The target was PulG, a pseudopilin of the type II secretory pathway from Burkholderiales. The site covered part of a helix, several short strands and the loops toward the C-terminus. The binder was an antibody Fv, numbered here sequentially along each chain. Nothing below was tested experimentally; structures and outcomes alike were model-based predictions.

Target sequence: MLLWWVALSGLMLAALAQSWVLDARRAREAELVWRGEQFRQAIEAYASVPVGEGQSHLPRRLEDLLEDRRSGELQRHLKRIWPDPMTGRTEWGLVREGDGITGVHSLSTARSLNAPEGVLRYEQWTFVLGQPQALRP

Starting design: VH: EVQLVESGGGLVQPGGSLRLSCAASGYDVKYYPLHWVRQAPGKGLEWVGMILAIVGFMRFNPNFKDRFTISADTSKNTAYLQMNSLRAEDTAVYYCATKNQYILSFDYWGQGTLVTVSS VL: DIQMTQSPSSLSASVGDRVTITCKSSQSLLLDGSTFGGLAWYQQKPGKAPKLLIYWASTLRSGVPSRFSGSGSGTDFTLTISSLQPEDFATYYCQQALQLSATFGQGTKVEIK

Structure prediction before any mutation:
Amino acid sequence: MLLWWVALSGLMLAALAQSWVLDARRAREAELVWRGEQFRQAIEAYASVPVGEGQSHLPRRLEDLLEDRRSGELQRHLKRIWPDPMTGRTEWGLVREGDGITGVHSLSTARSLNAPEGVLRYEQWTFVLGQPQALRP
Amino acid sequence: EVQLVESGGGLVQPGGSLRLSCAASGYDVKYYPLHWVRQAPGKGLEWVGMILAIVGFMRFNPNFKDRFTISADTSKNTAYLQMNSLRAEDTAVYYCATKNQYILSFDYWGQGTLVTVSS
Amino acid sequence: DIQMTQSPSSLSASVGDRVTITCKSSQSLLLDGSTFGGLAWYQQKPGKAPKLLIYWASTLRSGVPSRFSGSGSGTDFTLTISSLQPEDFATYYCQQALQLSATFGQGTKVEIK
Repeated sequence: MLLWWVALSGLMLAALAQSWVLDARRAREAELVWRGEQFRQAIEAYASVPVGEGQSHLPRRLEDLLEDRRSGELQRHLKRIWPDPMTGRTEWGLVREGDGITGVHSLSTARSLNAPEGVLRYEQWTFVLGQPQALRP
Repeated sequence: EVQLVESGGGLVQPGGSLRLSCAASGYDVKYYPLHWVRQAPGKGLEWVGMILAIVGFMRFNPNFKDRFTISADTSKNTAYLQMNSLRAEDTAVYYCATKNQYILSFDYWGQGTLVTVSS
Repeated sequence: DIQMTQSPSSLSASVGDRVTITCKSSQSLLLDGSTFGGLAWYQQKPGKAPKLLIYWASTLRSGVPSRFSGSGSGTDFTLTISSLQPEDFATYYCQQALQLSATFGQGTKVEIK
């Protein structure tokens, strides 16, 4: 009788711990998607601003999204440089076209939990200008 | 479910112009980058350019940008390749294709439309 | 500009042979800050549009037979067909998949002996 209660309690504690780990991973993954989309939307807004001859439509640094003066008025396309939730650092991987930034990706090599087809690790989850609707549900 | 259909190919004389169409179904051309890729007979694939209609963002292969333009009509879910000052070396099959942002590769292609530039 | 060079330009092989095609880029294809290469492989049969086989240098597209494999990093990449089948006689292209723009290799024609 007592041995059964000890074994059952150990199994319940293990199940609770696994549930907490999965919930934490899901939360960081959800935050990654939200922050990545903020960068993508900011890059899209930056690229939409009319610019003069010789000026780039693309930001050269992520900080260009915080303060954009190319139109003569200050525009803030992004509120802050959000840290990468998978690494905890403010550095992001950059997707470029020439000198311009078209997107970001996480620097984490950890395997994704629930990502689109083709994204095995978080470093492969890119948030790029012109992000299509998912082609496969 | 995603389908791309090119049309508008045909015979044209050197110096002429031609407009190709890429009709899409299964996605929204407004938010979807559309690419044009060509292939001359017996030759390899050559990227022509792309458009992202929502922001008016375009990129062209430097070899073509002064003679070719790309546009889109989001109400018809259709992209266009306008080719001007055509030359014999522009004879090719022209494909439209989508480049998946997660893998940055062309995962959907149309059937192609043939353009022949000959006198 | 990123240039892509394939070799060989053509090869002849028999059903069951192991076939290897190489692709070299003029610049590293590592996505900035990552451990993977932005390179894709396509198969094209006469009169048909290209078909994506491999992306991220080594990841098979869903529905592609496991006899296809990709390897390499940085500037040097290979496509391998472990046991050639009759339906594999086609032209194969590599493509730099780092950017919104694209550059293709010149192609490798695989012919039946």

Each mutant was built on the working design, the best one up to that point, and compared with it.

Heavy-chain p.Leu52Val with light-chain p.Asp32Lys looked like a downgrade in silico. Leu52 in CDR-H2 had rested against target Leu129 and Gly130, whereas the shorter valine only grazed Gly130. In CDR-L1, Lys32 kept the backbone hydrogen bond to target His105, but neighboring Leu31 lost target Val95. Thinner hydrophobic packing was a plausible cause, though neither mutation was isolated.

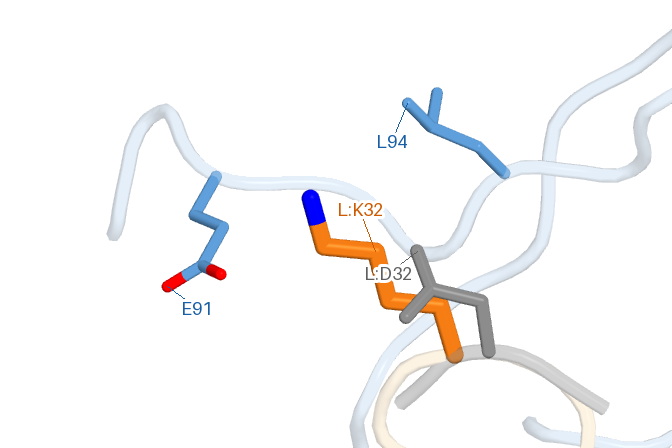
Light-chain p.Asp32Lys near target Glu91 and Leu94, with the old side chain gray, the new one orange and target residues blue. The close-ups each come from a single predicted structure, whose polar contacts are dashed; the text counts only contacts that most of the models share.

The mutant carrying heavy-chain p.Phe57Arg and p.Tyr102Asp was predicted to bind far less strongly. Arg57 in CDR-H2 gave up target Leu58 and Leu129 for a hydrogen bond and packing with His57. Asp102 in CDR-H3 kept target Pro116 and formed a salt bridge with Arg136, but lost Val119 and Trp125. The new polar contacts apparently could not replace aromatic rings on hydrophobic surface.

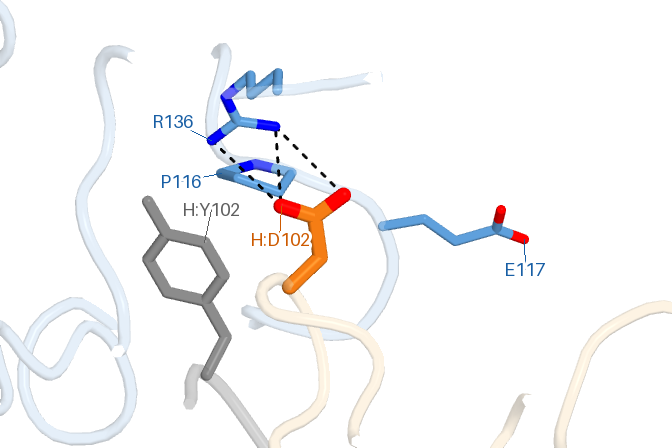
Heavy-chain p.Tyr102Asp with target Pro116, Glu117 and Arg136, the old binder laid onto the new pose.

Heavy-chain p.Leu52Phe with light-chain p.Leu31His probably made a worse binder, according to the model. Phe52 held target Leu129 but lost Gly130. His31 only brushed target His105, where leucine had covered both it and Val95. Both a smaller and a larger residue at heavy-chain 52 had now fitted less fully than leucine, though each came with a second mutation.

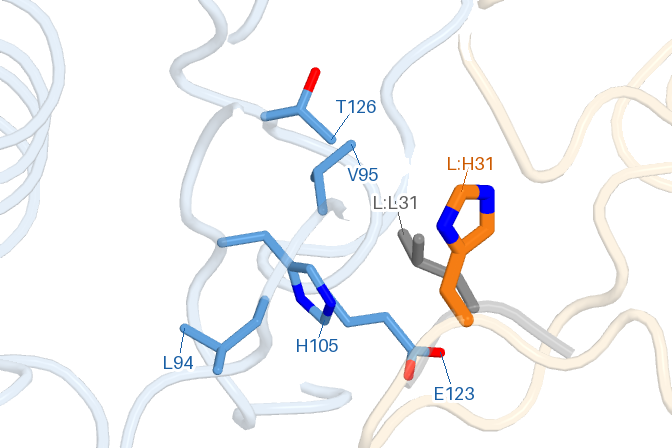
Light-chain p.Leu31His with target Leu94, Val95, His105, Glu123 and Thr126.

For light-chain p.Gly33Asp alone, the computed consequence was a large loss. This CDR-L1 glycine had lain just within reach of target His105, Leu107 and Glu123. The mutant could not be placed reliably, so it had no contacts to interpret. A carboxylate may have been unwelcome so near a leucine and a glutamate.

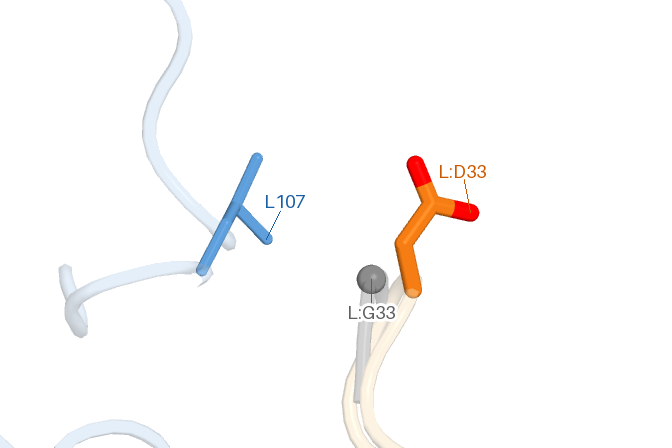
Light-chain p.Gly33Asp beside target Leu107.

With light-chain p.Asp32Tyr and p.Ser62Asn included, the binder was expected to underperform the working design. Tyr32 kept the backbone bond to target His105 and added packing against Leu94. Asn62 in CDR-L2 hydrogen-bonded to target Glu117, which serine had hardly reached. These added contacts did not explain the decline.

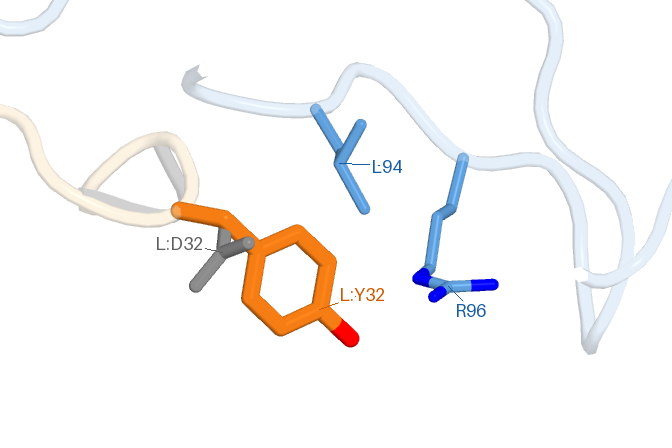
Light-chain p.Asp32Tyr with target Leu94 and Arg96.

Checked in silico, heavy-chain p.Pro33Ile looked like an upgrade. Proline in CDR-H1 had sat against target Gly130, and isoleucine kept that contact while adding a hydrogen bond between the two backbones. Proline has no amide hydrogen to donate, so its replacement probably allowed this pairing. Heavy-chain Tyr32 also gained a hydrogen bond to the backbone of target Pro132. This mutant became the working design.

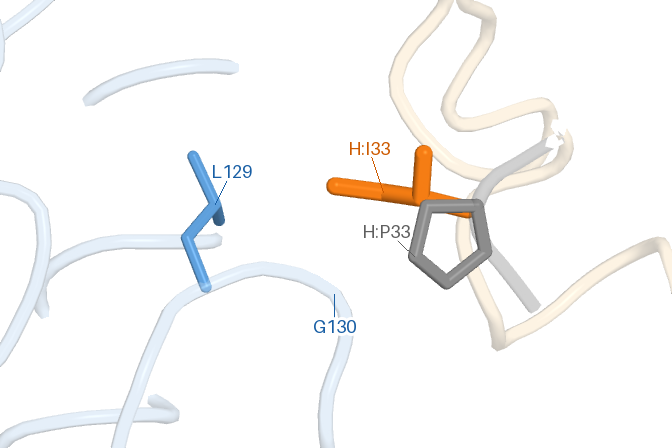
Heavy-chain p.Pro33Ile with target Leu129 and Gly130.

The light-chain p.Ser62Gly mutant seemed, by prediction, to bind about as strongly as the working design. Ser62 had by then formed a hydrogen bond to target Glu117, which glycine gave up. That bond appeared to be worth little, as is common where water can take over. The mutation was not kept.

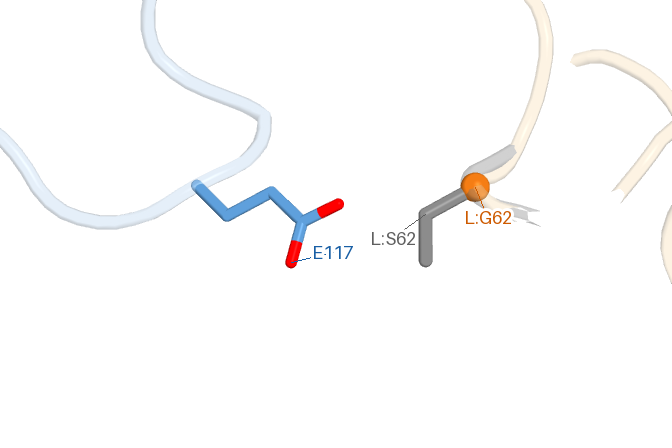
Light-chain p.Ser62Gly near target Glu117.

Heavy-chain p.Tyr32Leu with p.Leu104Ile was modelled as a much worse binder. Tyr32 had lain against target Gln131 and Pro132, and Leu104 in CDR-H3 against Val128 and Gln131. Neither replacement kept a stable contact, and the backbone bond from heavy-chain Ile33 to target Gly130 disappeared too. The pair seemed to loosen the hold on this whole target segment.

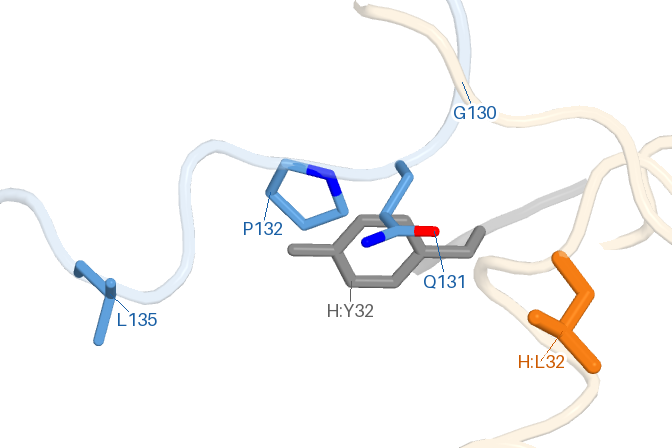
Heavy-chain p.Tyr32Leu with target Gly130, Gln131, Pro132 and Leu135.

Light-chain p.Gly33Arg with p.Trp56Tyr made no real difference to predicted binding and was set aside. Arg33 leaned on target Leu107. Tyr56 in CDR-L2 traded tryptophan's contact with target Thr126 for packing and a hydrogen bond at Gln124, the latter to its backbone. Since arginine fitted at light-chain 33, the earlier trouble with aspartate probably came from charge or shape more than bulk.

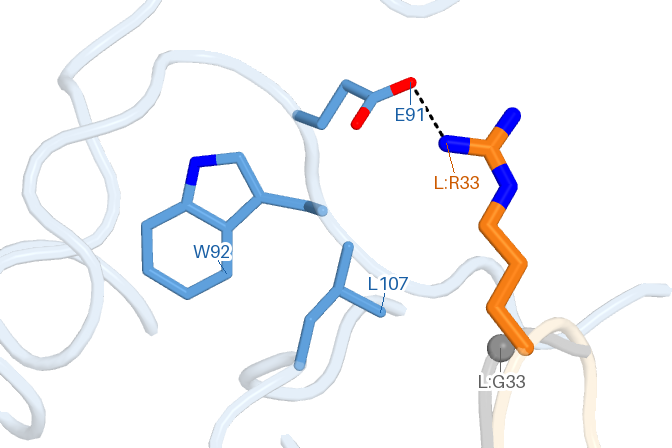
Light-chain p.Gly33Arg with target Glu91, Trp92 and Leu107.

With heavy-chain p.Ile33Thr and p.Ile103Tyr, the binder was expected to track the working design closely. Thr33 preserved both the packing and the backbone bond at target Gly130, supporting the idea that the main chain mattered more there than a hydrophobic side chain. Tyr103 in CDR-H3, like isoleucine, only skimmed the target around Gly118. Neither was carried forward.

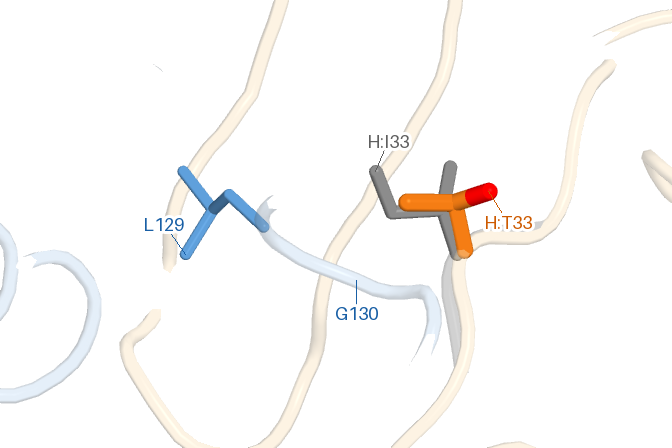
Heavy-chain p.Ile33Thr with target Leu129 and Gly130.

Heavy-chain p.Val55Ile with light-chain p.Phe36Val came out of the modelling as an upgrade. Ile55 in CDR-H2 kept Glu44 and Ser48 on the target helix and also reached Ala47, as did heavy-chain Phe57. Val36 in CDR-L1 released target Glu123 but stayed on Gln124, where light-chain Trp56 joined it. Fuller coverage of the helix was a plausible reason, although the credit could not be divided. Both mutations entered the working design.

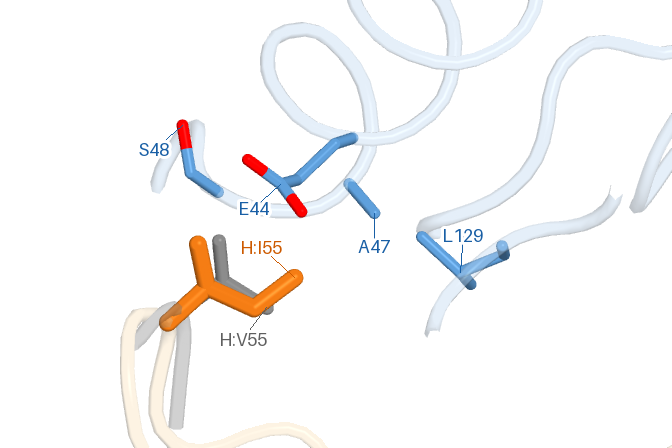
Heavy-chain p.Val55Ile with target Glu44, Ala47, Ser48 and Leu129.

The mutant with light-chain p.Arg61Lys and p.Leu100Ile was predicted to bind about as strongly and was not adopted. Lys61 in CDR-L2 lost arginine's salt bridge to target Glu117. Ile100 in CDR-L3 kept the backbone bond to target Glu97 and the contact with Thr102, while shifting other packing from Glu97 to Leu129. Heavy-chain Arg59 lost its salt bridge to target Glu97 as light-chain Ser101 gained hydrogen bonds there, perhaps in compensation.

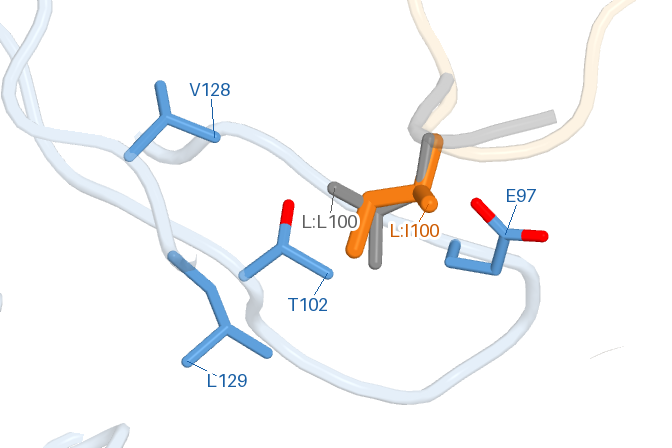
Light-chain p.Leu100Ile with target Glu97, Thr102, Val128 and Leu129.

Heavy-chain p.Ile54Lys with light-chain p.Gln99Glu was probably a neutral change in computed binding. Lys54 in CDR-H2 turned a marginal contact with target Glu44 into a salt bridge. Glu99 in CDR-L3 stayed against target Glu97, now pairing like charges, and hydrogen-bonded to the backbone of Gly98. The heavy-chain Arg59 salt bridge was again lost. Gains and losses may have cancelled, and the working design stood.

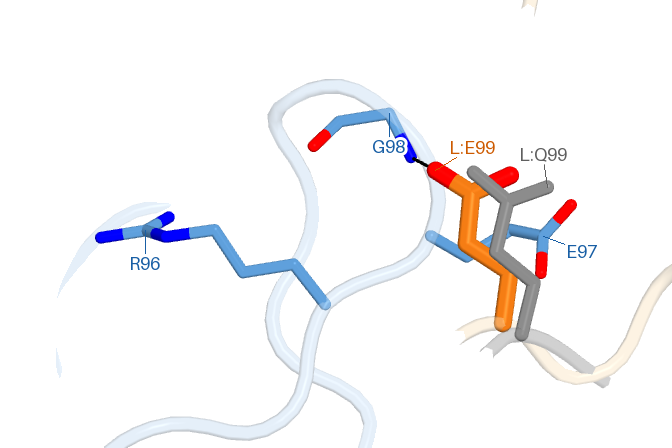
Light-chain p.Gln99Glu with target Arg96, Glu97 and Gly98.

Combining light-chain p.Gln99Glu and p.Leu100Ile left predicted complex formation essentially unchanged, and the pair was dropped. Glu99 repeated its contacts, while Ile100 kept target Thr102 and the backbone bond to Glu97. With no lysine at heavy-chain 54 this time, the glutamate did not seem to need that salt bridge as an offset.

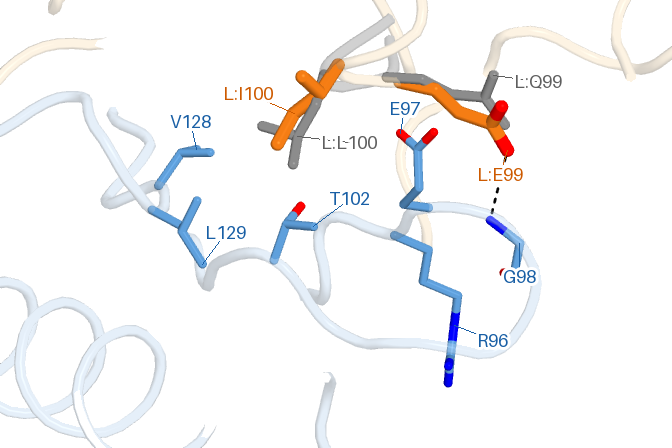
Light-chain p.Leu100Ile and p.Gln99Glu with target Arg96, Glu97, Gly98, Thr102, Val128 and Leu129.

With heavy-chain p.Gly56Asp and light-chain p.Gln99Glu, binding was expected to stay close to the working design's. Neither glycine nor aspartate at this CDR-H2 position held on to the target. Glu99 again sat beside target Glu97 and bonded to the Gly98 backbone, so its like charge appeared tolerable in all three pairings. Nothing was retained.

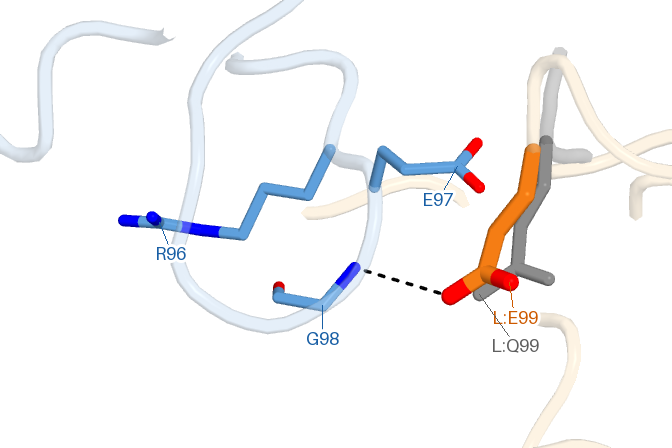
Light-chain p.Gln99Glu beside target Arg96, Glu97 and Gly98.

Heavy-chain p.Asp28Ser with p.Tyr32Phe looked like a wash in silico and was not kept. Phe32 lost the hydrogen bond to target Pro132 but still lay against Gln131, Pro132 and Leu135, and extended to Arg136 and Pro137. Ser28 in CDR-H1 made a new backbone bond with target Pro137. The ring seemed to matter more than the hydroxyl, and catching the target's very end brought no net benefit.

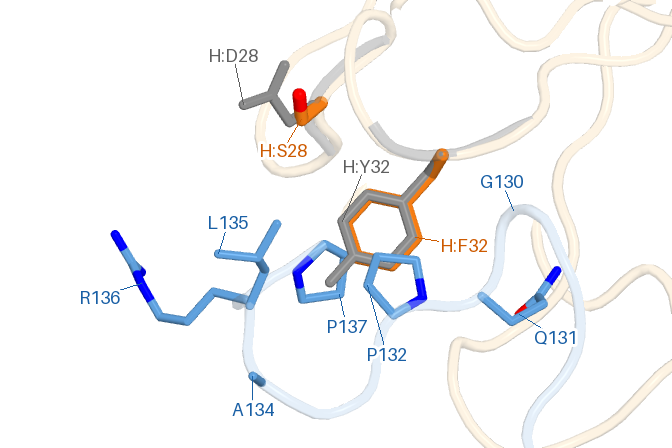
Heavy-chain p.Tyr32Phe and p.Asp28Ser with target Gly130, Gln131, Pro132 and Ala134 through Pro137.

The heavy-chain p.Tyr32Ile mutant was predicted to bind less strongly than the working design. Isoleucine held none of tyrosine's contacts with target Gln131, Pro132 and Leu135, and heavy-chain Ile33 again lost its backbone bond to Gly130. Taken with the leucine and phenylalanine mutants, this suggested that a flat aromatic ring both covered the target segment and steadied the adjacent backbone pairing.

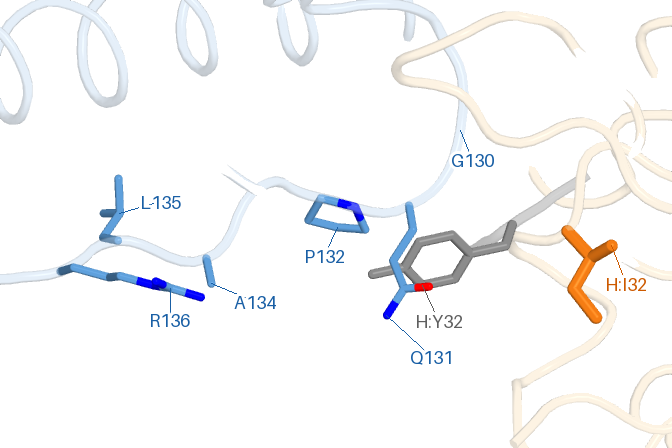
Heavy-chain p.Tyr32Ile with target Gly130, Gln131, Pro132, Ala134, Leu135 and Arg136.

The best design overall carried heavy-chain p.Pro33Ile and p.Val55Ile with light-chain p.Phe36Val. It was predicted to bind far better than the starting design, with a confidently modelled interface.

Final design: VH: EVQLVESGGGLVQPGGSLRLSCAASGYDVKYYILHWVRQAPGKGLEWVGMILAIIGFMRFNPNFKDRFTISADTSKNTAYLQMNSLRAEDTAVYYCATKNQYILSFDYWGQGTLVTVSS VL: DIQMTQSPSSLSASVGDRVTITCKSSQSLLLDGSTVGGLAWYQQKPGKAPKLLIYWASTLRSGVPSRFSGSGSGTDFTLTISSLQPEDFATYYCQQALQLSATFGQGTKVEIK

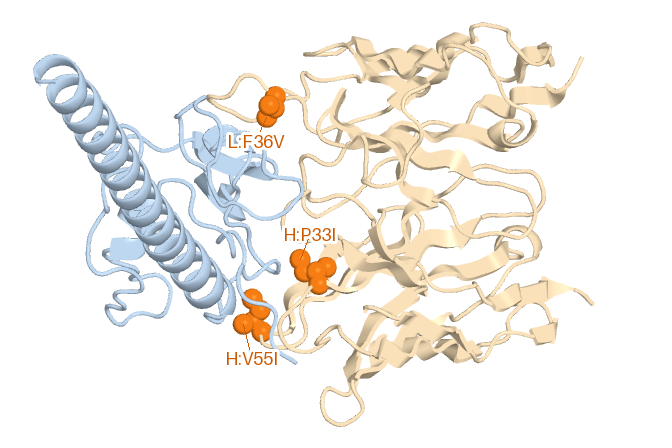
The whole final complex, with the target pale blue, the binder pale orange and side chains that differ from the start as orange spheres.

The predictions favored a close hold on the target from Leu129 to Leu135. That meant an aromatic residue at heavy-chain 32 and a backbone free to bond with target Gly130 at heavy-chain 33, where isoleucine or threonine served. On evidence from paired mutations, they also favored heavy-chain Leu52, Ile55 and Phe57 across target Leu129, Leu58 and the helix, along with Tyr102 against target Pro116 and Leu104 near Thr126. In the light chain, the favored arrangement kept Leu31 on target Val95 and His105, Asp32 bonded to His105, and valine at 36 against Gln124. Light-chain Thr35 bonded to target Arg121 and Glu123 but was never varied.

The predictions disfavored proline at heavy-chain 33, branched aliphatic residues at heavy-chain 32, aspartate at light-chain 33, and charges replacing heavy-chain Phe57 and Tyr102 together. Rearranging polar contacts around target Glu44, Glu97 and Glu117 brought no predicted gain, so packing and backbone pairing looked like the more promising routes to tighter binding.